# Fitting a minibinder to a Helicobacter competence protein

How do you hold on to a surface that is both greasy and charged? Our target, a competence protein from Helicobacter, posed that problem with a largely helical site where leucines, isoleucines and a methionine lay among charged and amide side chains. A binder had to cover the hydrocarbon without stranding polar groups away from water.

The target sequence: MKFRLAHAPYIANKIALDLSTCGFVSILHGLESIAKVAEQYISQDIQEEARIEEKARDLLEENLDEIEFMQADEHQLFWRIKKKLAENENFILNFEDRYNNLAHKILNELFEEDLIDSATSETRIVNVIFKAINGYSKIYSEIEDIVQERIANYKRKIIFGSEEYELIFDKLYQEELKKKGFL

The starting minibinder, 91 residues long: SLADVLVNNIGGMNIPQLQAVINYLIALITPLLVADIMAEYFYKIAKARGDKKLAKKLEKKMKVLRKMLKKLKKKLAKVKKELAKKEKEAQ

A model of the two together, with the target as the first chain:
Amino acid sequence: MKFRLAHAPYIANKIALDLSTCGFVSILHGLESIAKVAEQYISQDIQEEARIEEKARDLLEENLDEIEFMQADEHQLFWRIKKKLAENENFILNFEDRYNNLAHKILNELFEEDLIDSATSETRIVNVIFKAINGYSKIYSEIEDIVQERIANYKRKIIFGSEEYELIFDKLYQEELKKKGFL
Amino acid sequence: SLADVLVNNIGGMNIPQLQAVINYLIALITPLLVADIMAEYFYKIAKARGDKKLAKKLEKKMKVLRKMLKKLKKKLAKVKKELAKKEKEAQ
């Protein structure tokens, strides 16, 4: 599931908490330092995908006349372009592999900054971080589906991807987060 | 070509210069990569519609693009290897 930049602080705080409560990791300089590192890496991952998507949209828009002439599925073409751009830039699109790689990056930085200590295997610690990330991925996917359904039930059609859609989506998304106790 | 000249002279380049060559090669690759992706997708559409003439034209286009991409990706790999070597020497 794709994260929004606003999710990064919440995921980062969960990572810090789960590391502190797992029973095999010692926290050397407080949870806030761990959360800061985690948030930085999560935010960078989200922003890297956003840059790839923006490039894919730009290239798609440069070719709209040919796409229309061929009556091609714009959504399928966007995904094909994004996949190839990601491969060319070594960005992992598979969410499980992506979040595992992200968990490894976070763990390496936590050790390099001497923020944690542990006698257990790195694999066990990576799994704590990965499960926190992946757990939030499932929660945010559910909330996104609820918001999309609420918008689809409007009597007036709101065009997906429009500026109006994004404003309404963000408003309803915040309402659902608050309702579920994630704000 | 400028790409050939730059790649043939990477041994004397510093890290910023090597990065600039990498960025230049990526800028050459990107539009060819997208053109190939679009041609492949349009080829499938042409085949499904029974447009054999367009399908053959698109197949020829993909062959040319993939040949160009193969050459540029080899150059990019060569420059990336030199950058990694220079970064290791700077440690």
């Amino acid at each position: 599931m794709k994260f929004r930049l606003a999710h990064a602080p919440y995921i980062a705080n969960k990572i810090a908490l789960d590391l502190s409560t797992c029973g095999f990791v010692s926290i050397l300089h407080g949870l806030e330092s761990i959360a800061k590192v985690a948030e930085q890496y999560i935010s960078q991952d989200i922003q890297e995908e956003a840059r790839i998507e923006e490039k894919a949209r730009d290239l798609l828009e440069e070719n709209l006349d040919e796409i229309e002439f061929m009556q091609a599925d714009e959504h399928q073409l966007f995904w094909r372009i994004k996949k190839k751009l990601a491969e060319n830039e070594n960005f992992i699109l598979n969410f499980e592999d992506r979040y595992n790689n992200l968990a490894h990056k976070i763990l390496n930085e936590l050790f390099e900054e001497d923020l944690i200590d542990s006698a257990t295997s790195e694999t066990r610690i990576v799994n704590v971080i990965f499960k926190a990330i992946n757990g939030y991925s499932k929660i945010y996917s559910e909330i996104e589906d609820i918001v999309q359904e609420r918008i689809a039930n409007y009597k007036r059609k709101i065009i997906f991807g429009s500026e109006e859609y994004e404003l309404i989506f963000d408003k309803l998304y915040q309402e659902e987060l608050k309702k579920k106790g994630f704000l | 070509s400028l790409a050939d000249v730059l790649v043939n002279n990477i041994g004397g380049m510093n890290i910023p210069q090597l990065q600039a060559v990498i960025n230049y090669l990526i800028a050459l690759i990107t539009p060819l990569l997208v053109a190939d992706i679009m041609a492949e997708y349009f080829y499938k559409i042409a085949k499904a519609r029974g447009d054999k003439k367009l399908a053959k034209k698109l197949e020829k286009k993909m062959k040319v693009l993939r040949k160009m991409l193969k050459k540029l990706k080899k150059k990019l790999a060569k420059v990336k290897k030199e950058l990694a070597k220079k970064e290791k020497e700077a440690q």

All structures and binding effects here were computed, and none has been tested by experiment.

The binder leaned on the site mainly with its second helix, with a little help from the third. Each mutant was built on, and compared with, the best design so far, which I'll call the template.

## Isoleucine 45 to valine

This mutant's predicted grip on the target was looser than before. On the binder's second helix, Ile45 had rested against target Met70 and Ala72. Valine is a carbon shorter and may have fallen short of them, though no reliable pose emerged to show it. Ile45 stayed.

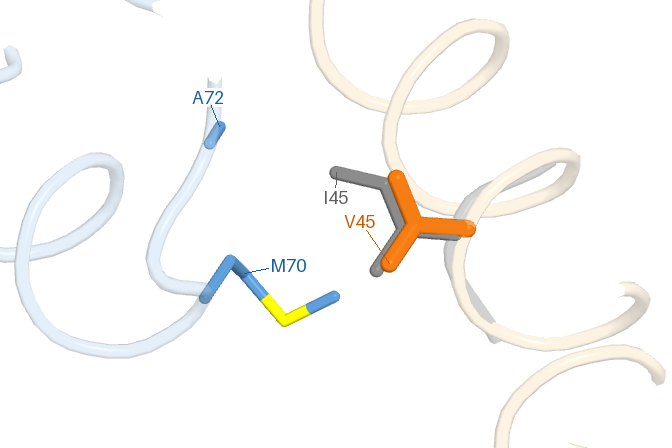
Isoleucine 45 to valine, with the old side chain gray, the new one orange, and target Met70 and Ala72 blue. Here and below, any dashes link polar atoms that lie close in one sampled model; a bond that most other predictions lack is treated as absent in the text.

## Lysine 44 to glutamine and lysine 80 to arginine

This double mutant behaved in the model as an improved binder. Binder Lys44 had sat near the like charge of target Arg80, whereas the neutral glutamine hydrogen-bonded to it. On the binder's third helix, Lys80 had lacked a steady partner, but arginine bonded to the backbone of target Asn88. Either swap could have helped, and both entered the template.

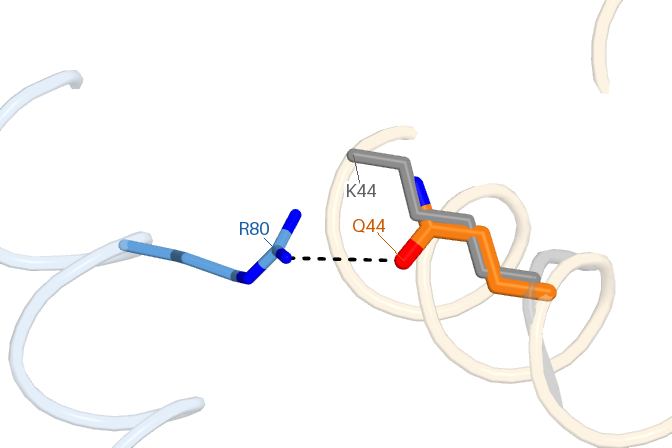
Lysine 44 to glutamine, beside target Arg80.

## Methionine 38 to leucine

Given this swap, the model expected improved binding. Both side chains nestled against target Asn63, Ile67 and Leu77, so perhaps the less flexible leucine filled that space at a lower cost. It was carried forward, even though binder Val34 lost touch with target Ile81 and binder Gln44 lost its bond to target Arg80.

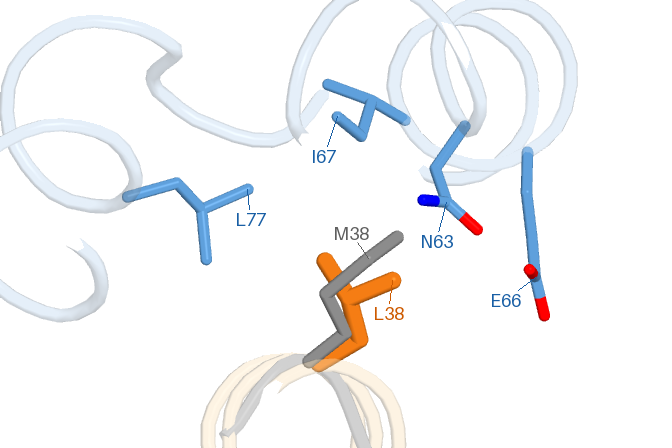
Methionine 38 to leucine, among target Asn63, Glu66, Ile67 and Leu77.

## Isoleucine 45 to methionine

This swap left predicted affinity about the same. Methionine covered target Met70 and Ala72 as isoleucine had, suggesting that either shape would do, given enough hydrophobic reach. The template kept isoleucine.

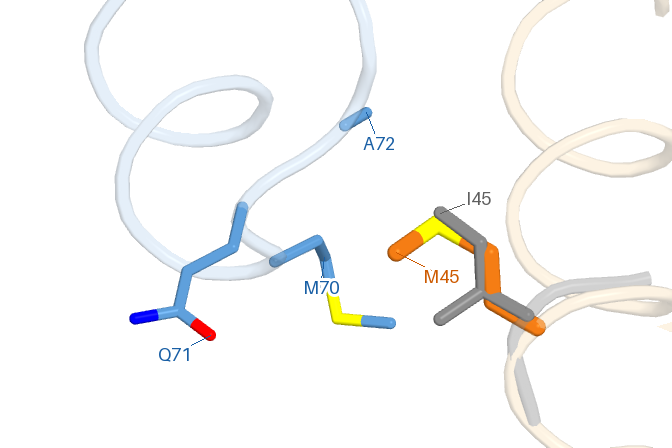
Isoleucine 45 to methionine, near target Met70, Gln71 and Ala72.

## Alanine 84 to glutamate

The mutant's modelled grip was neither appreciably tighter nor looser. Neither residue at this third-helix position made lasting contact with the target, so the new charge probably stayed in water. The swap was not kept.

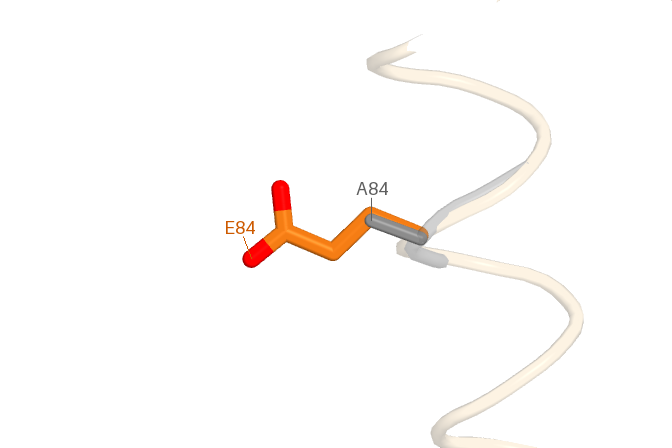
Alanine 84 to glutamate, with no target residue near enough to draw.

## Tyrosine 41 to tryptophan and leucine 76 to proline

This mutant was computed to be a poorer binder, and the template stood. Binder Tyr41 had lain against target Ala72, Gln76, Leu77 and Arg80, hydrogen-bonding to Gln76. Tryptophan gave up that bond and the Ala72 contact, although binder Val34 regained target Ile81.

Binder Leu76 had only grazed target Asn88, and proline made no steady contact. Lacking a backbone amide hydrogen, proline may also have disturbed the third helix, so either swap could have been responsible.

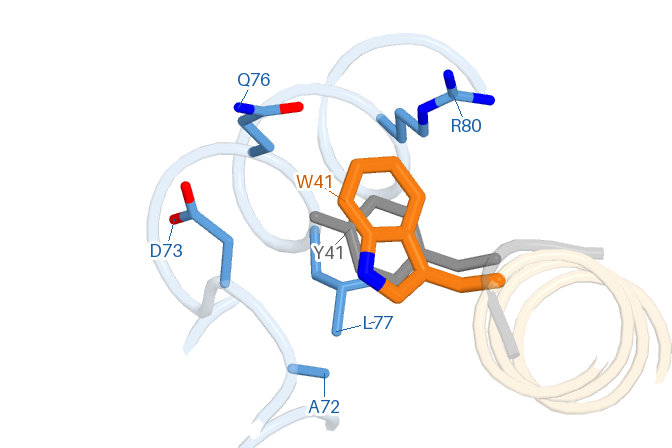
Tyrosine 41 to tryptophan, with target Ala72, Asp73, Gln76, Leu77 and Arg80.

## Arginine 80 to lysine

With this reversal, the model expected greatly diminished binding. The binder's arginine had hydrogen-bonded to the backbone of target Asn88, while lysine merely brushed target Asn88 and Asn90. Both are positive, so what mattered was probably the reach and bonding geometry of the guanidinium group. Arginine stayed.

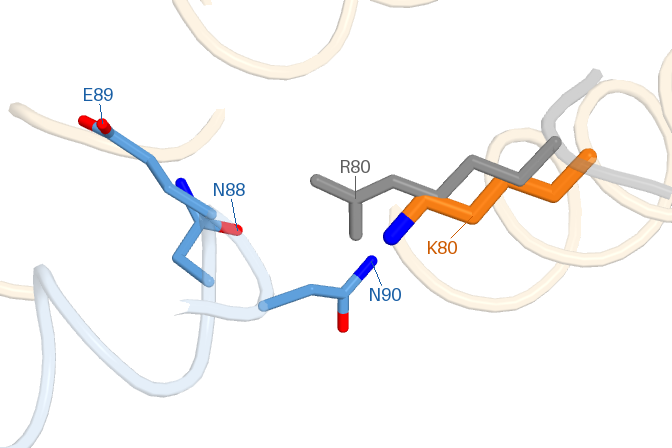
Arginine 80 to lysine, by target Asn88, Glu89 and Asn90.

## Isoleucine 29 to leucine and leucine 38 to phenylalanine

Together these swaps severely compromised predicted affinity, and neither was kept. Binder position 29 just skimmed target Asn88 either way. Binder Phe38 retained leucine's contacts with target Asn63, Ile67 and Leu77 and added Ile81, so lost contacts did not explain the result. The ring may have crowded the site, but its effect was not isolated.

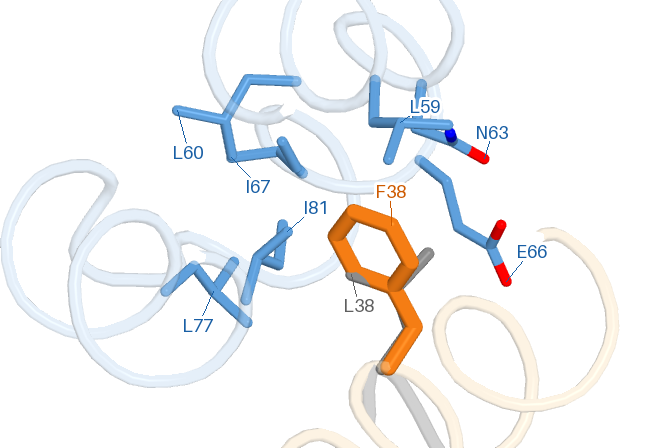
Leucine 38 to phenylalanine, amid target residues including Asn63, Ile67, Leu77 and Ile81.

## Phenylalanine 42 to methionine

The predicted grip of this mutant was far looser. Binder Phe42 had spanned target Glu66, Ile67, Met70 and Ala72. The mutant could not be placed with confidence, so I can only infer that a thin, flexible chain was a poor substitute for a broad ring. Phenylalanine remained.

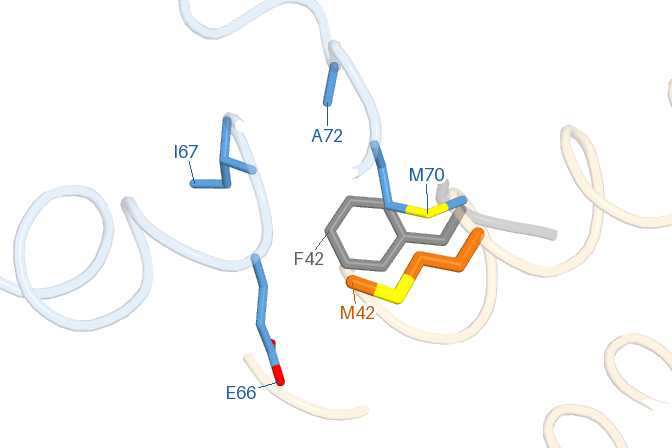
Phenylalanine 42 to methionine, with target Glu66, Ile67, Met70 and Ala72.

## Isoleucine 29 to leucine and arginine 49 to leucine

In the model, this mutant behaved as a badly compromised binder, with no trustworthy pose. Binder Ile29 had scarcely met target Asn88, but binder Arg49 had donated a hydrogen bond to the backbone of target Met70, which leucine's side chain cannot do. You might blame that loss, yet both mutants carrying Leu29 fared badly, so the cause stayed open. Both swaps were dropped.

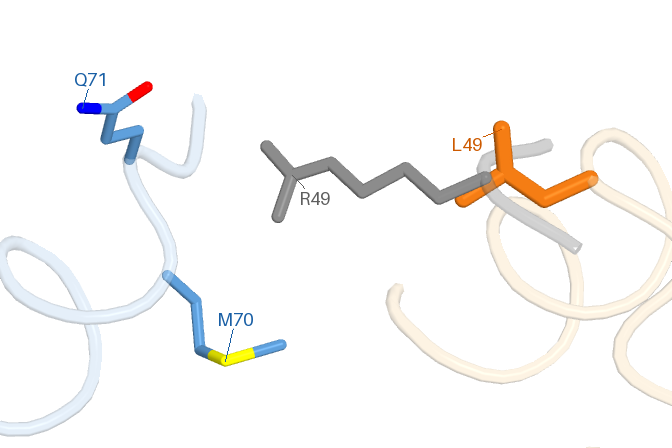
Arginine 49 to leucine, next to target Met70 and Gln71.

## Isoleucine 37 to aspartate

Given aspartate here, much weaker binding was expected. Binder Ile37 had fitted against target Arg80, Ile81 and Lys84. Two positive neighbours might seem to invite an acid, but isoleucine was probably using their hydrocarbon stems, where burying a charge would be costly. No dependable structure was available to check this, and the template was unchanged.

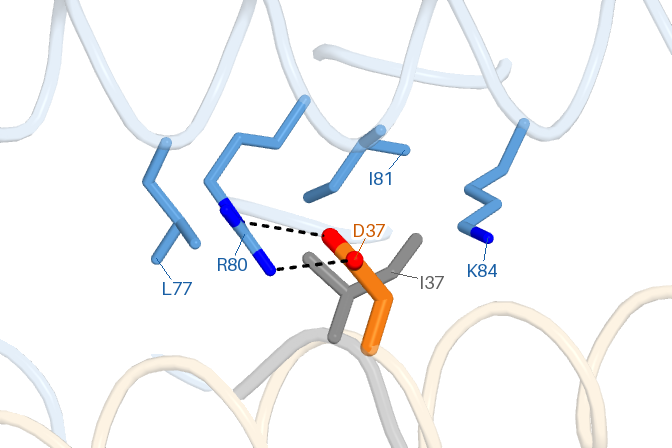
Isoleucine 37 to aspartate, with target Leu77, Arg80, Ile81 and Lys84.

## Arginine 80 to isoleucine

This swap sharply reduced computed affinity and was discarded. The binder's bond to the backbone of target Asn88 disappeared, and isoleucine found no lasting contact in its place. As with lysine, the result pointed to the value of that hydrogen bond.

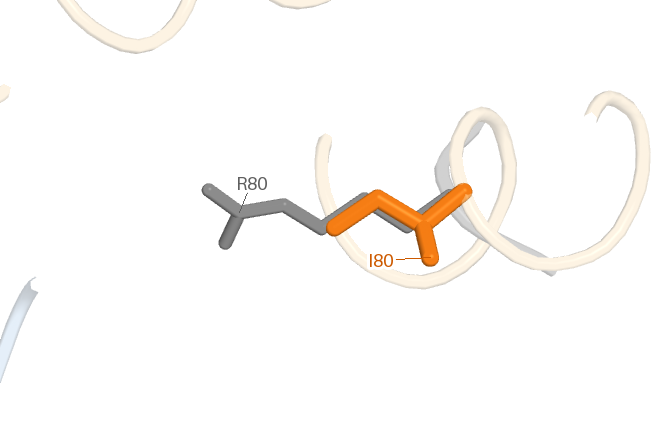
Arginine 80 to isoleucine, with the old binder overlaid on the new pose and no target residue close enough to draw.

## Isoleucine 26 to glutamine

This mutant's modelled hold was looser than the template's. Early in the binder's second helix, Ile26 had pressed against target Glu89, whereas glutamine made only glancing contact with target Asn88 and Glu89. The polar amide may have preferred water to close packing. Isoleucine was retained.

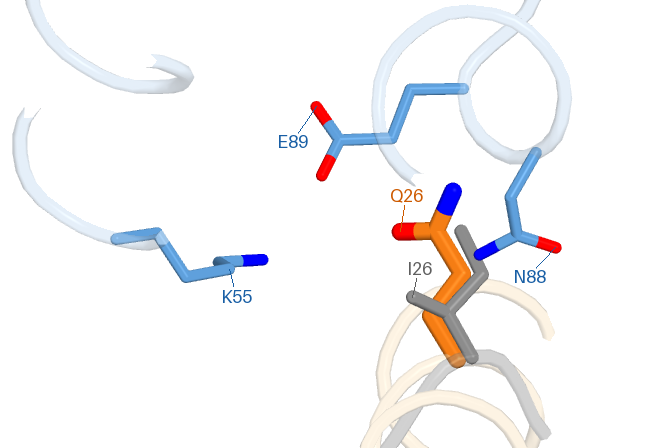
Isoleucine 26 to glutamine, near target Lys55, Asn88 and Glu89.

## Isoleucine 45 to lysine

This mutant came out as a far weaker predicted binder and was set aside. Lysine let go of target Met70 and Ala72, and the losses spread: binder Tyr41 stopped packing against target Gln76 and Arg80, and binder Phe42 against target Ile67. A charge facing this hydrophobic patch apparently unsettled the neighbouring turn of helix too.

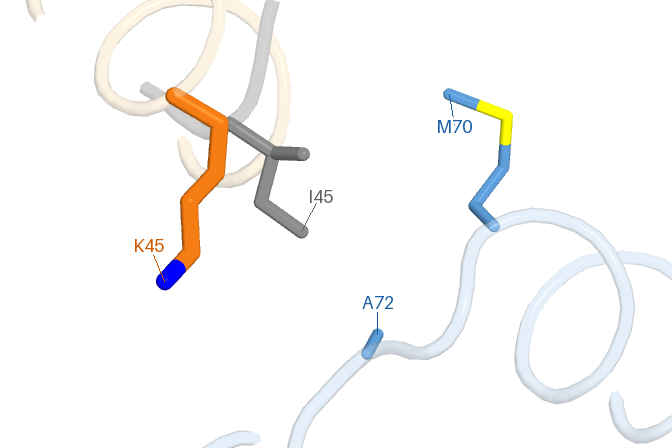
Isoleucine 45 to lysine, with target Met70 and Ala72.

## Isoleucine 37 to tyrosine

With tyrosine here, the model expected greatly diminished binding and offered no convincing pose. The ring was perhaps too bulky for isoleucine's place against target Arg80, Ile81 and Lys84. Taken with aspartate, this suggested that both size and polarity mattered. Binder Ile37 stayed.

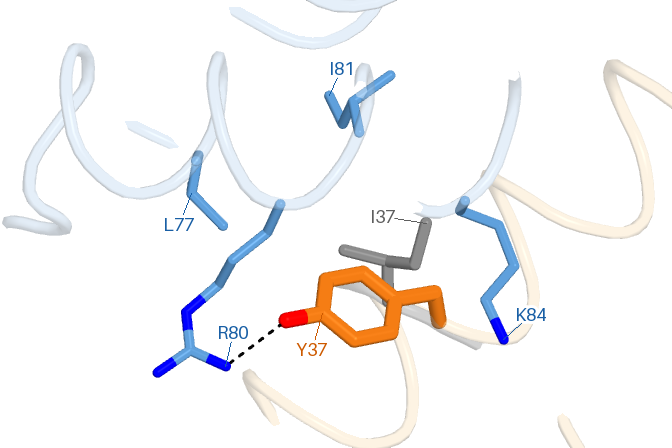
Isoleucine 37 to tyrosine, beside target Leu77, Arg80, Ile81 and Lys84.

## Isoleucine 26 to tyrosine and tyrosine 41 to tryptophan

These swaps heavily compromised predicted affinity, and neither went forward. Binder Ile26 had met target Glu89, and binder Tyr41 had engaged target Ala72, Gln76, Leu77 and Arg80. Two larger side chains may have kept the helix from seating, but the mutant's placement was uncertain and their effects could not be separated.

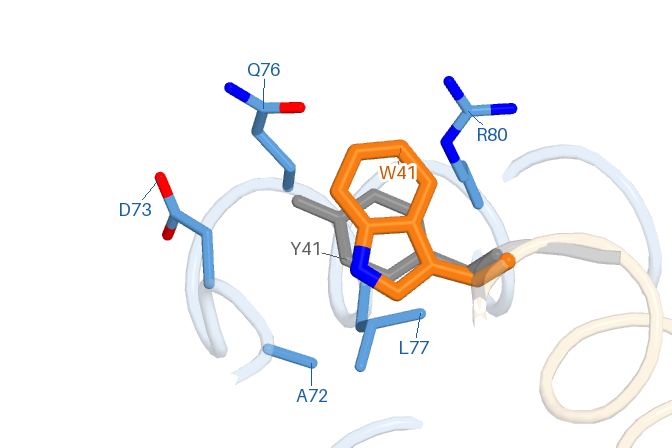
Tyrosine 41 to tryptophan, among target Ala72, Asp73, Gln76, Leu77 and Arg80.

## Leucine 33 to aspartate

This mutant's predicted grip was tighter than before, and it became the template. Binder Leu33 had leaned on target Lys84 and Asn88. Aspartate kept the lysine contact and hydrogen-bonded to the asparagine, plausibly a better match for two polar partners, one of them positive. Elsewhere, binder Val34 regained target Ile81, although binder Lys73 came near the like charge of target Lys84.

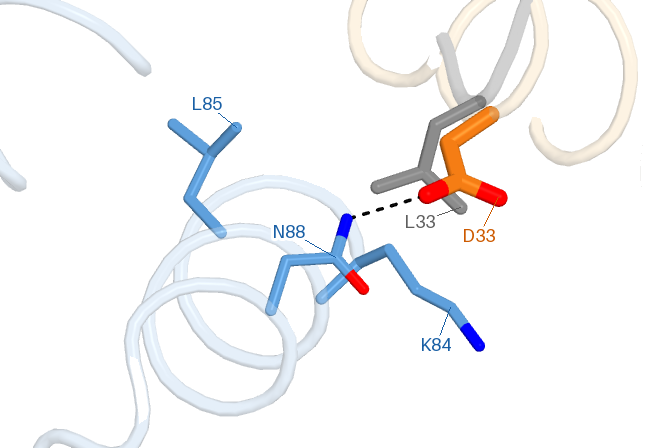
Leucine 33 to aspartate, by target Lys84, Leu85 and Asn88.

## Asp33, Leu38, Gln44 and Arg80 together

That last mutant was the best overall, with a confidently modelled interface and far better predicted binding than the start.

Its sequence: SLADVLVNNIGGMNIPQLQAVINYLIALITPLDVADILAEYFYQIAKARGDKKLAKKLEKKMKVLRKMLKKLKKKLAKVRKELAKKEKEAQ

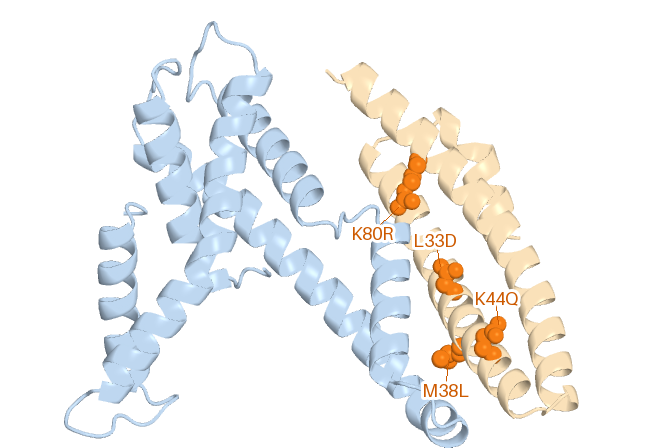
The whole final complex, with the target pale blue, the binder pale orange, and side chains that differ from the start as orange spheres.

So what did this target want? The predictions favored a hydrophobic stripe along the binder's second helix: isoleucine at 26 and 37, leucine at 38, phenylalanine at 42, and isoleucine or methionine at 45. Binder Tyr41 added packing and, in the final model, a hydrogen bond to the backbone of target Asp73.

Around that stripe, they favored specific polar partners, especially binder Asp33 and Arg80, both bonded to target Asn88. Binder Arg49 bonded to target Met70 and Gln71, and binder Gln44 avoided a like-charge pairing, though neither position was varied alone.

On the binder, the predictions argued against an acid or a large ring at 37, valine or lysine at 45, glutamine at 26, and giving up Phe42 or Arg80. Larger rings at 26, 38 and 41, leucine at 29 or 49, and proline in the third helix also looked worth avoiding, though that evidence came only from paired swaps.